Side-chain swaps in a minibinder against a TfoX domain protein

The target is a TfoX N-terminal domain-containing protein from Reichenbachiella. All structures here are computed, as is every verdict on whether a swap strengthens, weakens or maintains binding; nothing is measured.

Target sequence: MAYDQHLADRIAQELQAQGINAEAKRLMGGLCFVLNEKMCVGTSIDKASNKPKLIARIGARAVDTALADKNCLPFQPAGRVMRDFISVLDEGIDSDEGLSHWIRLSVDFNHKLDEKKT

Starting design: HINYAKLGVAELLAEMEKIDSGFFSGQLDEIKRIAEKYKDNKDLQKLIADALTEILTAFEKVPEGDDDGLMNWLLDIQEKFEKIFDAAEALQ

Folding the sequences together gives this model.
């Protein structure tokens, strides 16, 4: 398994604190939290640094802003850039405030997507 | 285009390694261990071969166009790995 259980627990606790009921699923050696049938946020080990990272679906506009941050990288599994997704390196989620920030953005975007399904 | 349905588990694992640039590394190594540990279990070997065939076939056409399609494709591949892991766990 290629994810840090401590970070996974931090993510789950933050989602719970926000009243969010998400299903955890394994994804490509990491872990993702699915909300309203769509990936909301997840985590894996960054291969280059061997440290945990967060994968957050925040929407393309928020991704464009986030990419100015040195701790943020595009998310591109299988060589495909995913426009709504950002990778946040360990230093960007080291604090609880930093982690909470990304999770809130992810939950907000997930709710926007769910509103459009109807 | 390779006809994966004609390959045994060892050959399928070799094909998986050709497409693995770190993408599967934690899971492919575990599948190799499972396949060797239970090499005389014909049902498990067929389950492994079928799952690996499905994964290799899925990599022939990675989805384009939207994030939902690619995410669903990633989740479907993970489910194929999970079939192998669950079957091996049941043998312990």
């Amino acid at each position: 398994m290629a994810y840090d259980q401590h970070l996974a627990d931090r993510i789950a606790q933050e989602l719970q604190a926000q009243g969010i009921n998400a299903e955890a699923k394994r994804l490509m050696g990491g872990l993702c939290f699915v909300l309203n049938e769509k990936m909301c946020v997840g985590t894996s080990i960054d291969k280059a640094s061997n440290k945990p990272k967060l994968i957050a679906r925040i929407g393309a506009r928020a991704v464009d802003t986030a990419l100015a941050d040195k701790n943020c990288l595009p998310f591109q599994p299988a060589g495909r850039v995913m426009r709504d997704f950002i990778s946040v390196l360990d230093e960007g989620i080291d604090s609880d405030e930093g982690l909470s920030h990304w999770i809130r953005l992810s939950v907000d975007f997930n709710h926007k997507l769910d509103e459009k399904k109807t | 285009h390779i006809n994966y349905a004609k390959l045994g588990v060892a050959e399928l694992l070799a094909e998986m390694e050709k497409i693995d640039s770190g993408f599967f590394s934690g899971q492919l190594d575990e599948i190799k261990r499972i396949a060797e540990k239970y090499k005389d279990n014909k049902d498990l070997q067929k389950l492994i071969a079928d799952a690996l065939t499905e994964i290799l076939t899925a990599f022939e056409k990675v989805p384009e166009g939207d994030d939902d399609g690619l995410m669903n494709w990633l989740l479907d591949i993970q489910e194929k790995f999970e079939k192998i892991f669950d079957a091996a766990e049941a043998l312990q």

The 92-residue binder rests mainly on its fourth helix. There, Leu70, Met71, Leu74, Leu75 and Ile77 cover a hydrophobic patch that includes target Leu27, Met28, Met39, Pro77, Met82 and Phe85. Binder Phe23 and Phe24 reach the same patch from around the start of helix 2. Salt bridges join binder Glu64 to target Arg80, binder Asp68 to target Lys38 and Arg57, and binder Glu82 to target Arg26. Each trial alters the best binder so far, called the working design, and is compared with it.

Trial 1. D67N/M71L changes two residues in helix 4. Asp67 lies against target residues Met82 through Phe85 and hydrogen-bonds to the backbone of Arg83 and Asp84, while binder Met71 touches target Leu27, Met39, Met82 and Phe85. The variant is inferior by the score. Asn67 only grazes target Met82, and Leu71 keeps only target Met39. Either loss could be responsible.

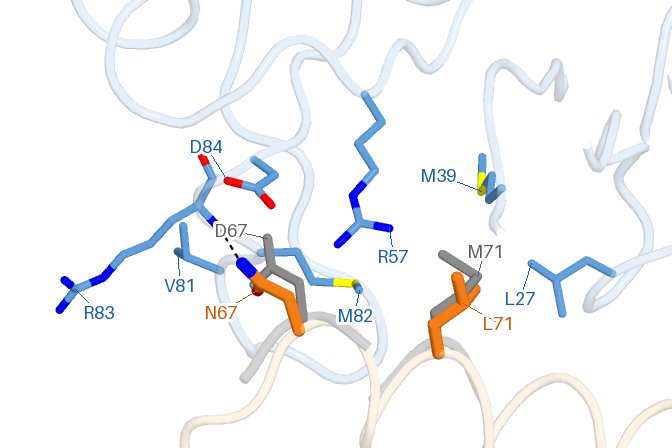
D67N/M71L, with old side chains gray, new ones orange, and target residues, including Leu27, Met39, Met82, Arg83 and Asp84, blue. Dashes in these pictures mark polar contacts in a single prediction; the text goes by what most predictions agree on, which may be fewer bonds.

Trial 2. F24M/Q78T replaces a helix 2 phenylalanine resting on target Met28 and a helix 4 glutamine that touches target Arg26 and Leu27 and hydrogen-bonds to the Met28 backbone. The pair is superior by the score and enters the working design. Thr78 keeps those contacts and adds packing against target Met28, which binder Phe81 now reaches as Met24 and Leu74 draw away. Smaller side chains may let the target methionine settle better, though neither swap can be credited alone.

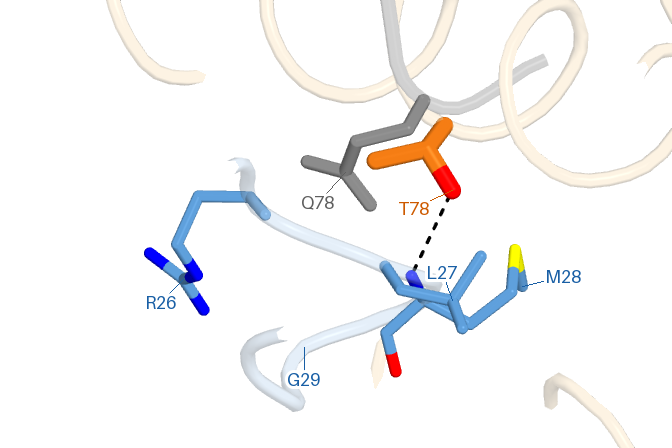
Q78T beside target Arg26, Leu27, Met28 and Gly29.

Trial 3. L70M/I77A alters helix 4, where Leu70 touches target Arg80 and Met82, and Ile77 touches target Met28. By the score the result is superior, and both swaps are carried forward. Met70 contacts just target Met82, and Ala77 hardly reaches target Met28. Elsewhere, binder Phe23 gains target Leu27 and Ile55, and binder Ser21 bonds to the backbone of target Gln76. The benefit may therefore be indirect, through better seating of their loop.

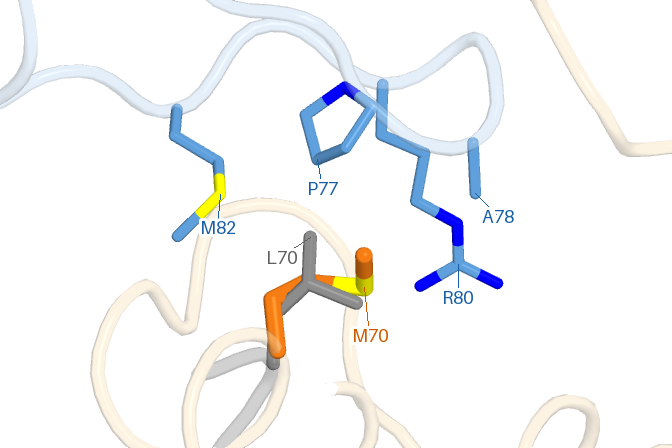
L70M near target Pro77, Ala78, Arg80 and Met82.

Trial 4. D67N/L74R neutralizes the aspartate bonded to the target backbone and puts a charge where Leu74 meets target Pro77. This combination is inferior by the score. Asn67 keeps the bond to target Arg83 but loses the one to Asp84, and Arg74 lies against target Leu27, Phe75 and Pro77. The missing bond and a charge in hydrophobic surroundings are both plausible costs.

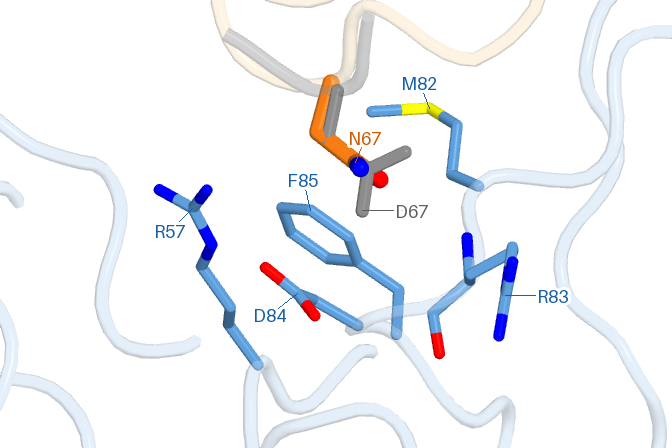
D67N with target Arg57 and Met82 through Phe85.

Trial 5. Q27Y/T57N exchanges a helix 2 glutamine touching target Met28 and a helix 3 threonine with no lasting target contact. The score is about level, so the working design stands. Tyr27 reaches target Met1, Met28 and Gly29 and bonds to the Gly29 backbone, while binder Thr78 loses its packing on target Met28. Extra contacts do not necessarily improve predicted binding.

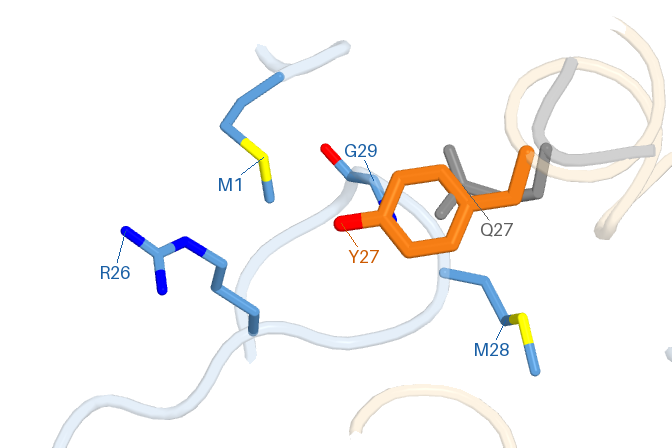
Q27Y beside target Met1, Arg26, Met28 and Gly29.

Trial 6. S21M/F23I changes the loop before helix 2. Ser21 hydrogen-bonds to the backbone of target Gln76 and Pro77, and Phe23 nestles among target Leu27, Met28, Ile55, Phe75 and Pro77. The variant proves inferior by the score. Met21 trades the bonds for contact with target Ala78 and Gly79, and Ile23 misses target Leu27 and Ile55. The loop probably suffers from losing a polar anchor, the ring's reach, or both.

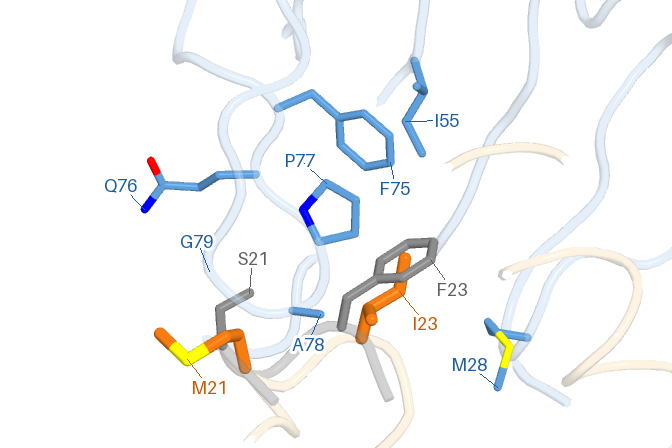
S21M/F23I with target Met28, Ile55 and Phe75 through Gly79.

Trial 7. G22S/M71V replaces a loop glycine that brushes target Lys47 and the methionine spanning target Leu27, Met39, Met82 and Phe85. The two designs are comparable by the score, and neither swap is kept. Ser22 still only brushes the lysine, while Val71 holds target Met39 and Phe85. Position 71 apparently tolerates a smaller hydrophobic residue, which casts suspicion on D67N in trial 1.

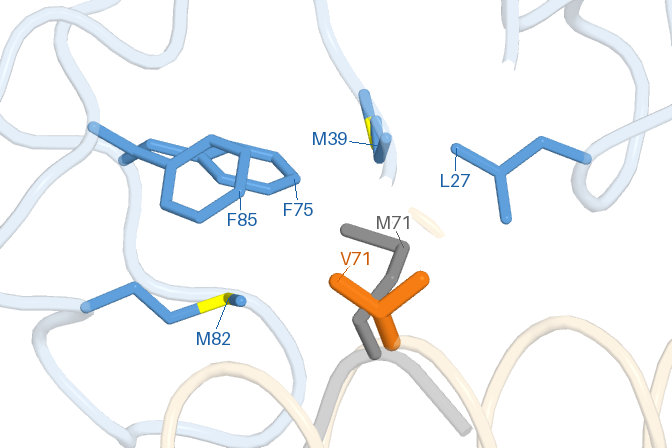
M71V among target Leu27, Met39, Phe75, Met82 and Phe85.

Trial 8. S21L/D67T changes two residues that bond to target backbone, the serine at Gln76 and Pro77 and the aspartate at Arg83 and Asp84. By the score, this design is inferior. Leu21 touches only target Gly79, and Thr67 only target Phe85. Losing the hydrogen bonds at both sites is the likely reason.

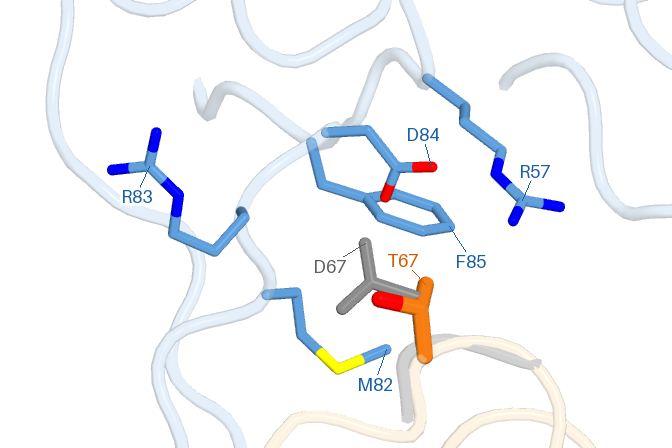
D67T beside target Arg57 and Met82 through Phe85.

Trial 9. T78R/E82Y acts farther along helix 4, where Thr78 sits against target Arg26, Leu27 and Met28, and Glu82 pairs with that arginine. The outcome is far inferior by the score. Arg78 loses the bond to the target Met28 backbone and brings a positive charge close to Arg26, while Tyr82 finds no stable partner. Exchanging attraction for repulsion probably explains the large drop.

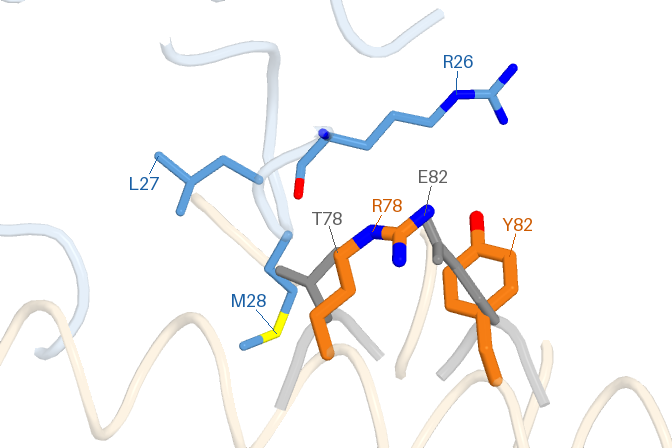
T78R/E82Y with target Arg26, Leu27 and Met28.

Trial 10. S25E/M70Y replaces a helix 2 serine hydrogen-bonded to target Lys47 and the methionine touching target Met82. The score hardly moves, and the working design stays. Glu25 forms a salt bridge with the lysine. Tyr70 spreads over target Pro77, Ala78, Arg80 and Met82 and bonds to the backbone there. The contacts do not explain why this richer interface brings no gain.

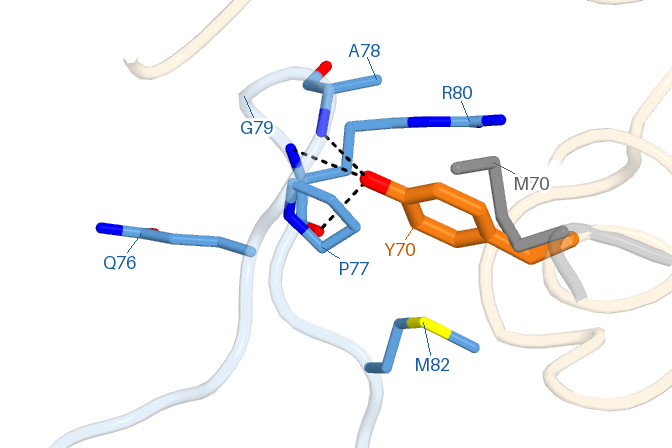
M70Y against target Gln76 through Arg80, and Met82.

Trial 11. S21N/F59Y swaps the serine bonded to target Gln76 and Pro77, along with a helix 3 phenylalanine lying on target Ala78 and Arg80. The variant is roughly equal by the score and is not adopted. Asn21 retains the bond to target Gln76, and Tyr59 keeps the ring's contacts while hydrogen-bonding to both partners. Each swap seems to preserve the chemistry its site needs.

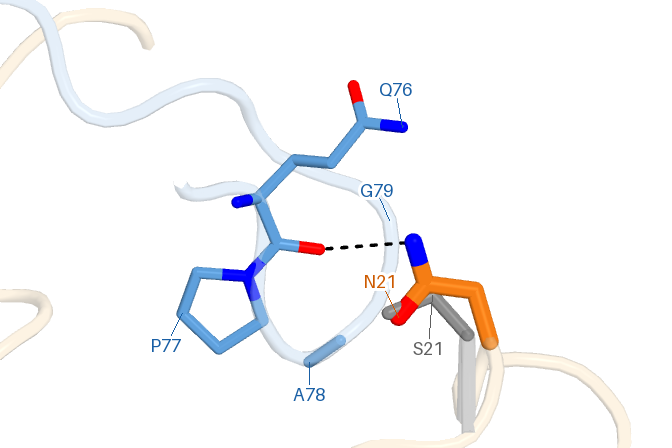
S21N near target Gln76, Pro77, Ala78 and Gly79.

Trial 12. S21W/F59E changes the same serine and phenylalanine, which flank the target loop from Gln76 to Arg80. The result is inferior by the score. Trp21 leaves that loop for target Met28, and binder Phe23 loses target Leu27, Ile55 and Pro77. Glu59 forms a salt bridge with target Arg80, apparently too little to offset the disturbed packing.

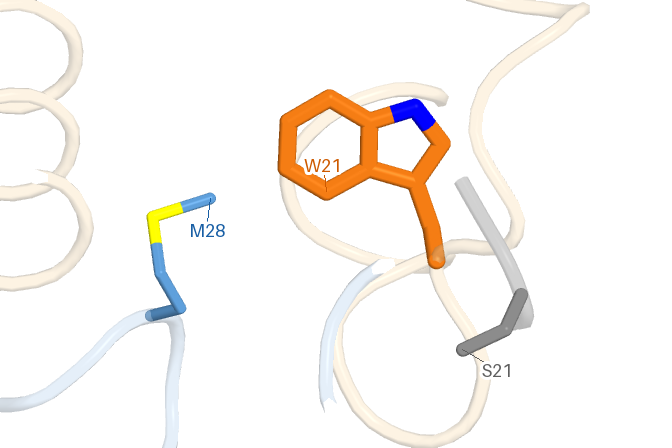
S21W and target Met28, with the old binder superimposed on the new pose.

Trial 13. F81A/E82N replaces helix 4 neighbors that touch target Met28 and pair with target Arg26, respectively. The score ranks this variant as inferior. Neither new residue holds a target contact. As in trial 9, the salt bridge to the arginine disappears, but the missing phenyl ring may also contribute.

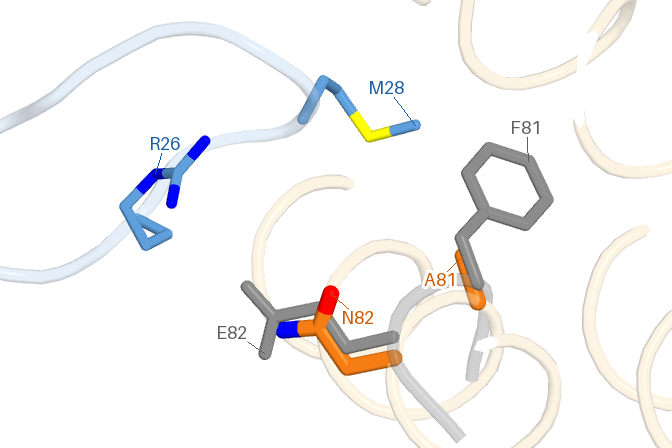
F81A/E82N with target Arg26 and Met28.

Trial 14. F59M/L74V exchanges the ring on target Ala78 and Arg80 and the leucine on target Pro77. It comes out inferior by the score. Met59 keeps target Arg80 but loses Ala78, and Val74 still touches the proline. Along helix 4, Leu75 loses target Leu27, and Thr78 loses its bond to target Met28, suggesting that the helix sits less well.

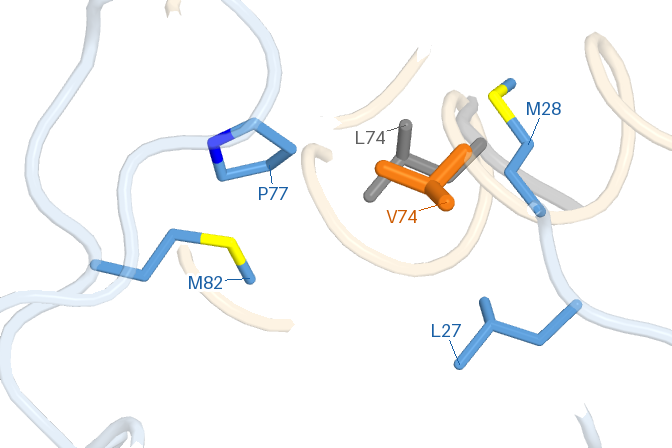
L74V among target Leu27, Met28, Pro77 and Met82.

Trial 15. E64Y/L75V replaces a loop glutamate paired with target Arg80 and a helix 4 leucine touching target Leu27. The score is essentially unchanged, and the working design is retained. Tyr64 lies against the arginine without a salt bridge, and Val75 only skims target Lys25 and Leu27. Both original contacts seem dispensable, although a new bond from the backbone of binder Phe59 to target Arg80 may compensate.

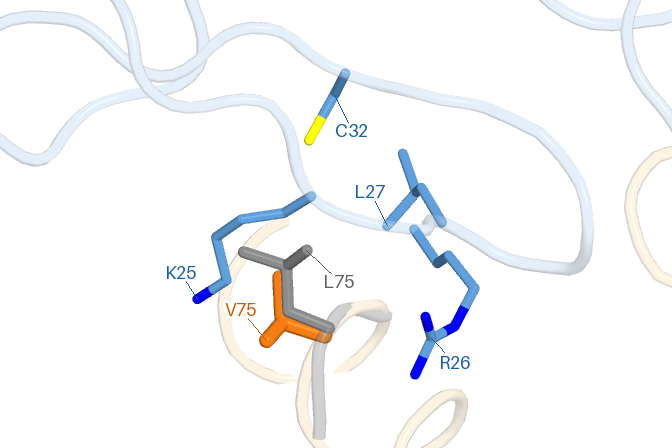
L75V near target Lys25, Arg26, Leu27 and Cys32.

Trial 16. D67W/L74F puts aromatic rings in place of the aspartate bonded to target Arg83 and Asp84 and the leucine on target Pro77. By the score, the variant is far inferior. Trp67 still covers target Met82 through Phe85 but makes no backbone hydrogen bonds, and Phe74 adds target Leu27 and Met28. Added bulk probably cannot replace those bonds and may crowd the interface.

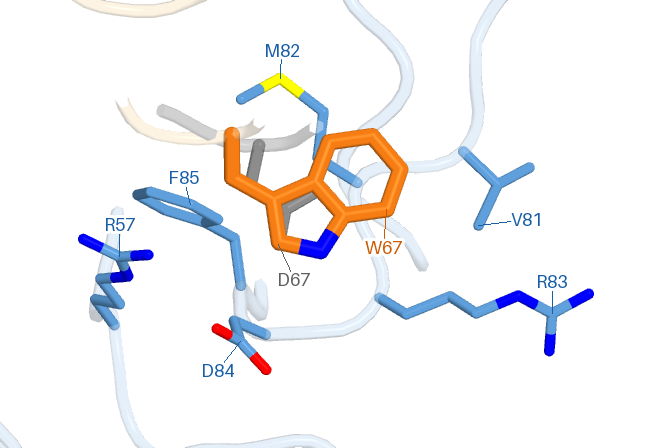
D67W beside target Arg57 and Val81 through Phe85.

The best design overall is the one from trial 3, carrying F24M/L70M/I77A/Q78T. It is far superior to the start by the score, and its interface is predicted with confidence.

Final design: HINYAKLGVAELLAEMEKIDSGFMSGQLDEIKRIAEKYKDNKDLQKLIADALTEILTAFEKVPEGDDDGMMNWLLDATEKFEKIFDAAEALQ

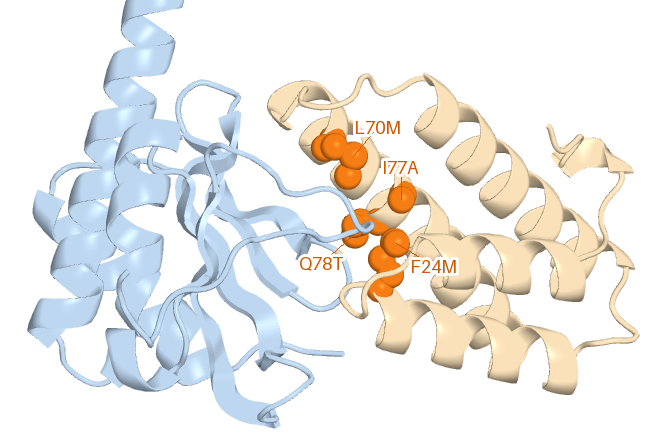
The final complex, with the target pale blue, the binder pale orange, and side chains that differ from the start as orange spheres.

The predictions favor a binder with a hydrophobic center held between polar anchors. On one side, binder Asp67 bonds to the backbone of target Arg83 and Asp84 despite the like charge nearby, and every variant replacing it fares worse. On the other, binder Thr78 bonds to the target Met28 backbone, and binder Glu82 pairs with target Arg26. Binder position 21 suits a small polar residue, serine or asparagine, that can bond to the backbone at target Gln76.

For packing, the favored binder has phenylalanine at 23 and 81, an aromatic ring at 59, leucine at 74 and a hydrophobic residue at 71, along with Met24, Met70 and a small Ala77. Its positions 25, 27, 64, 70 and 75 tolerate some change. The predictions argue against bulky residues at 21 or 67, positive charge at 74 or 78, and loss of the acid at 82. Because all swaps come in pairs, each of these single-position preferences remains an inference.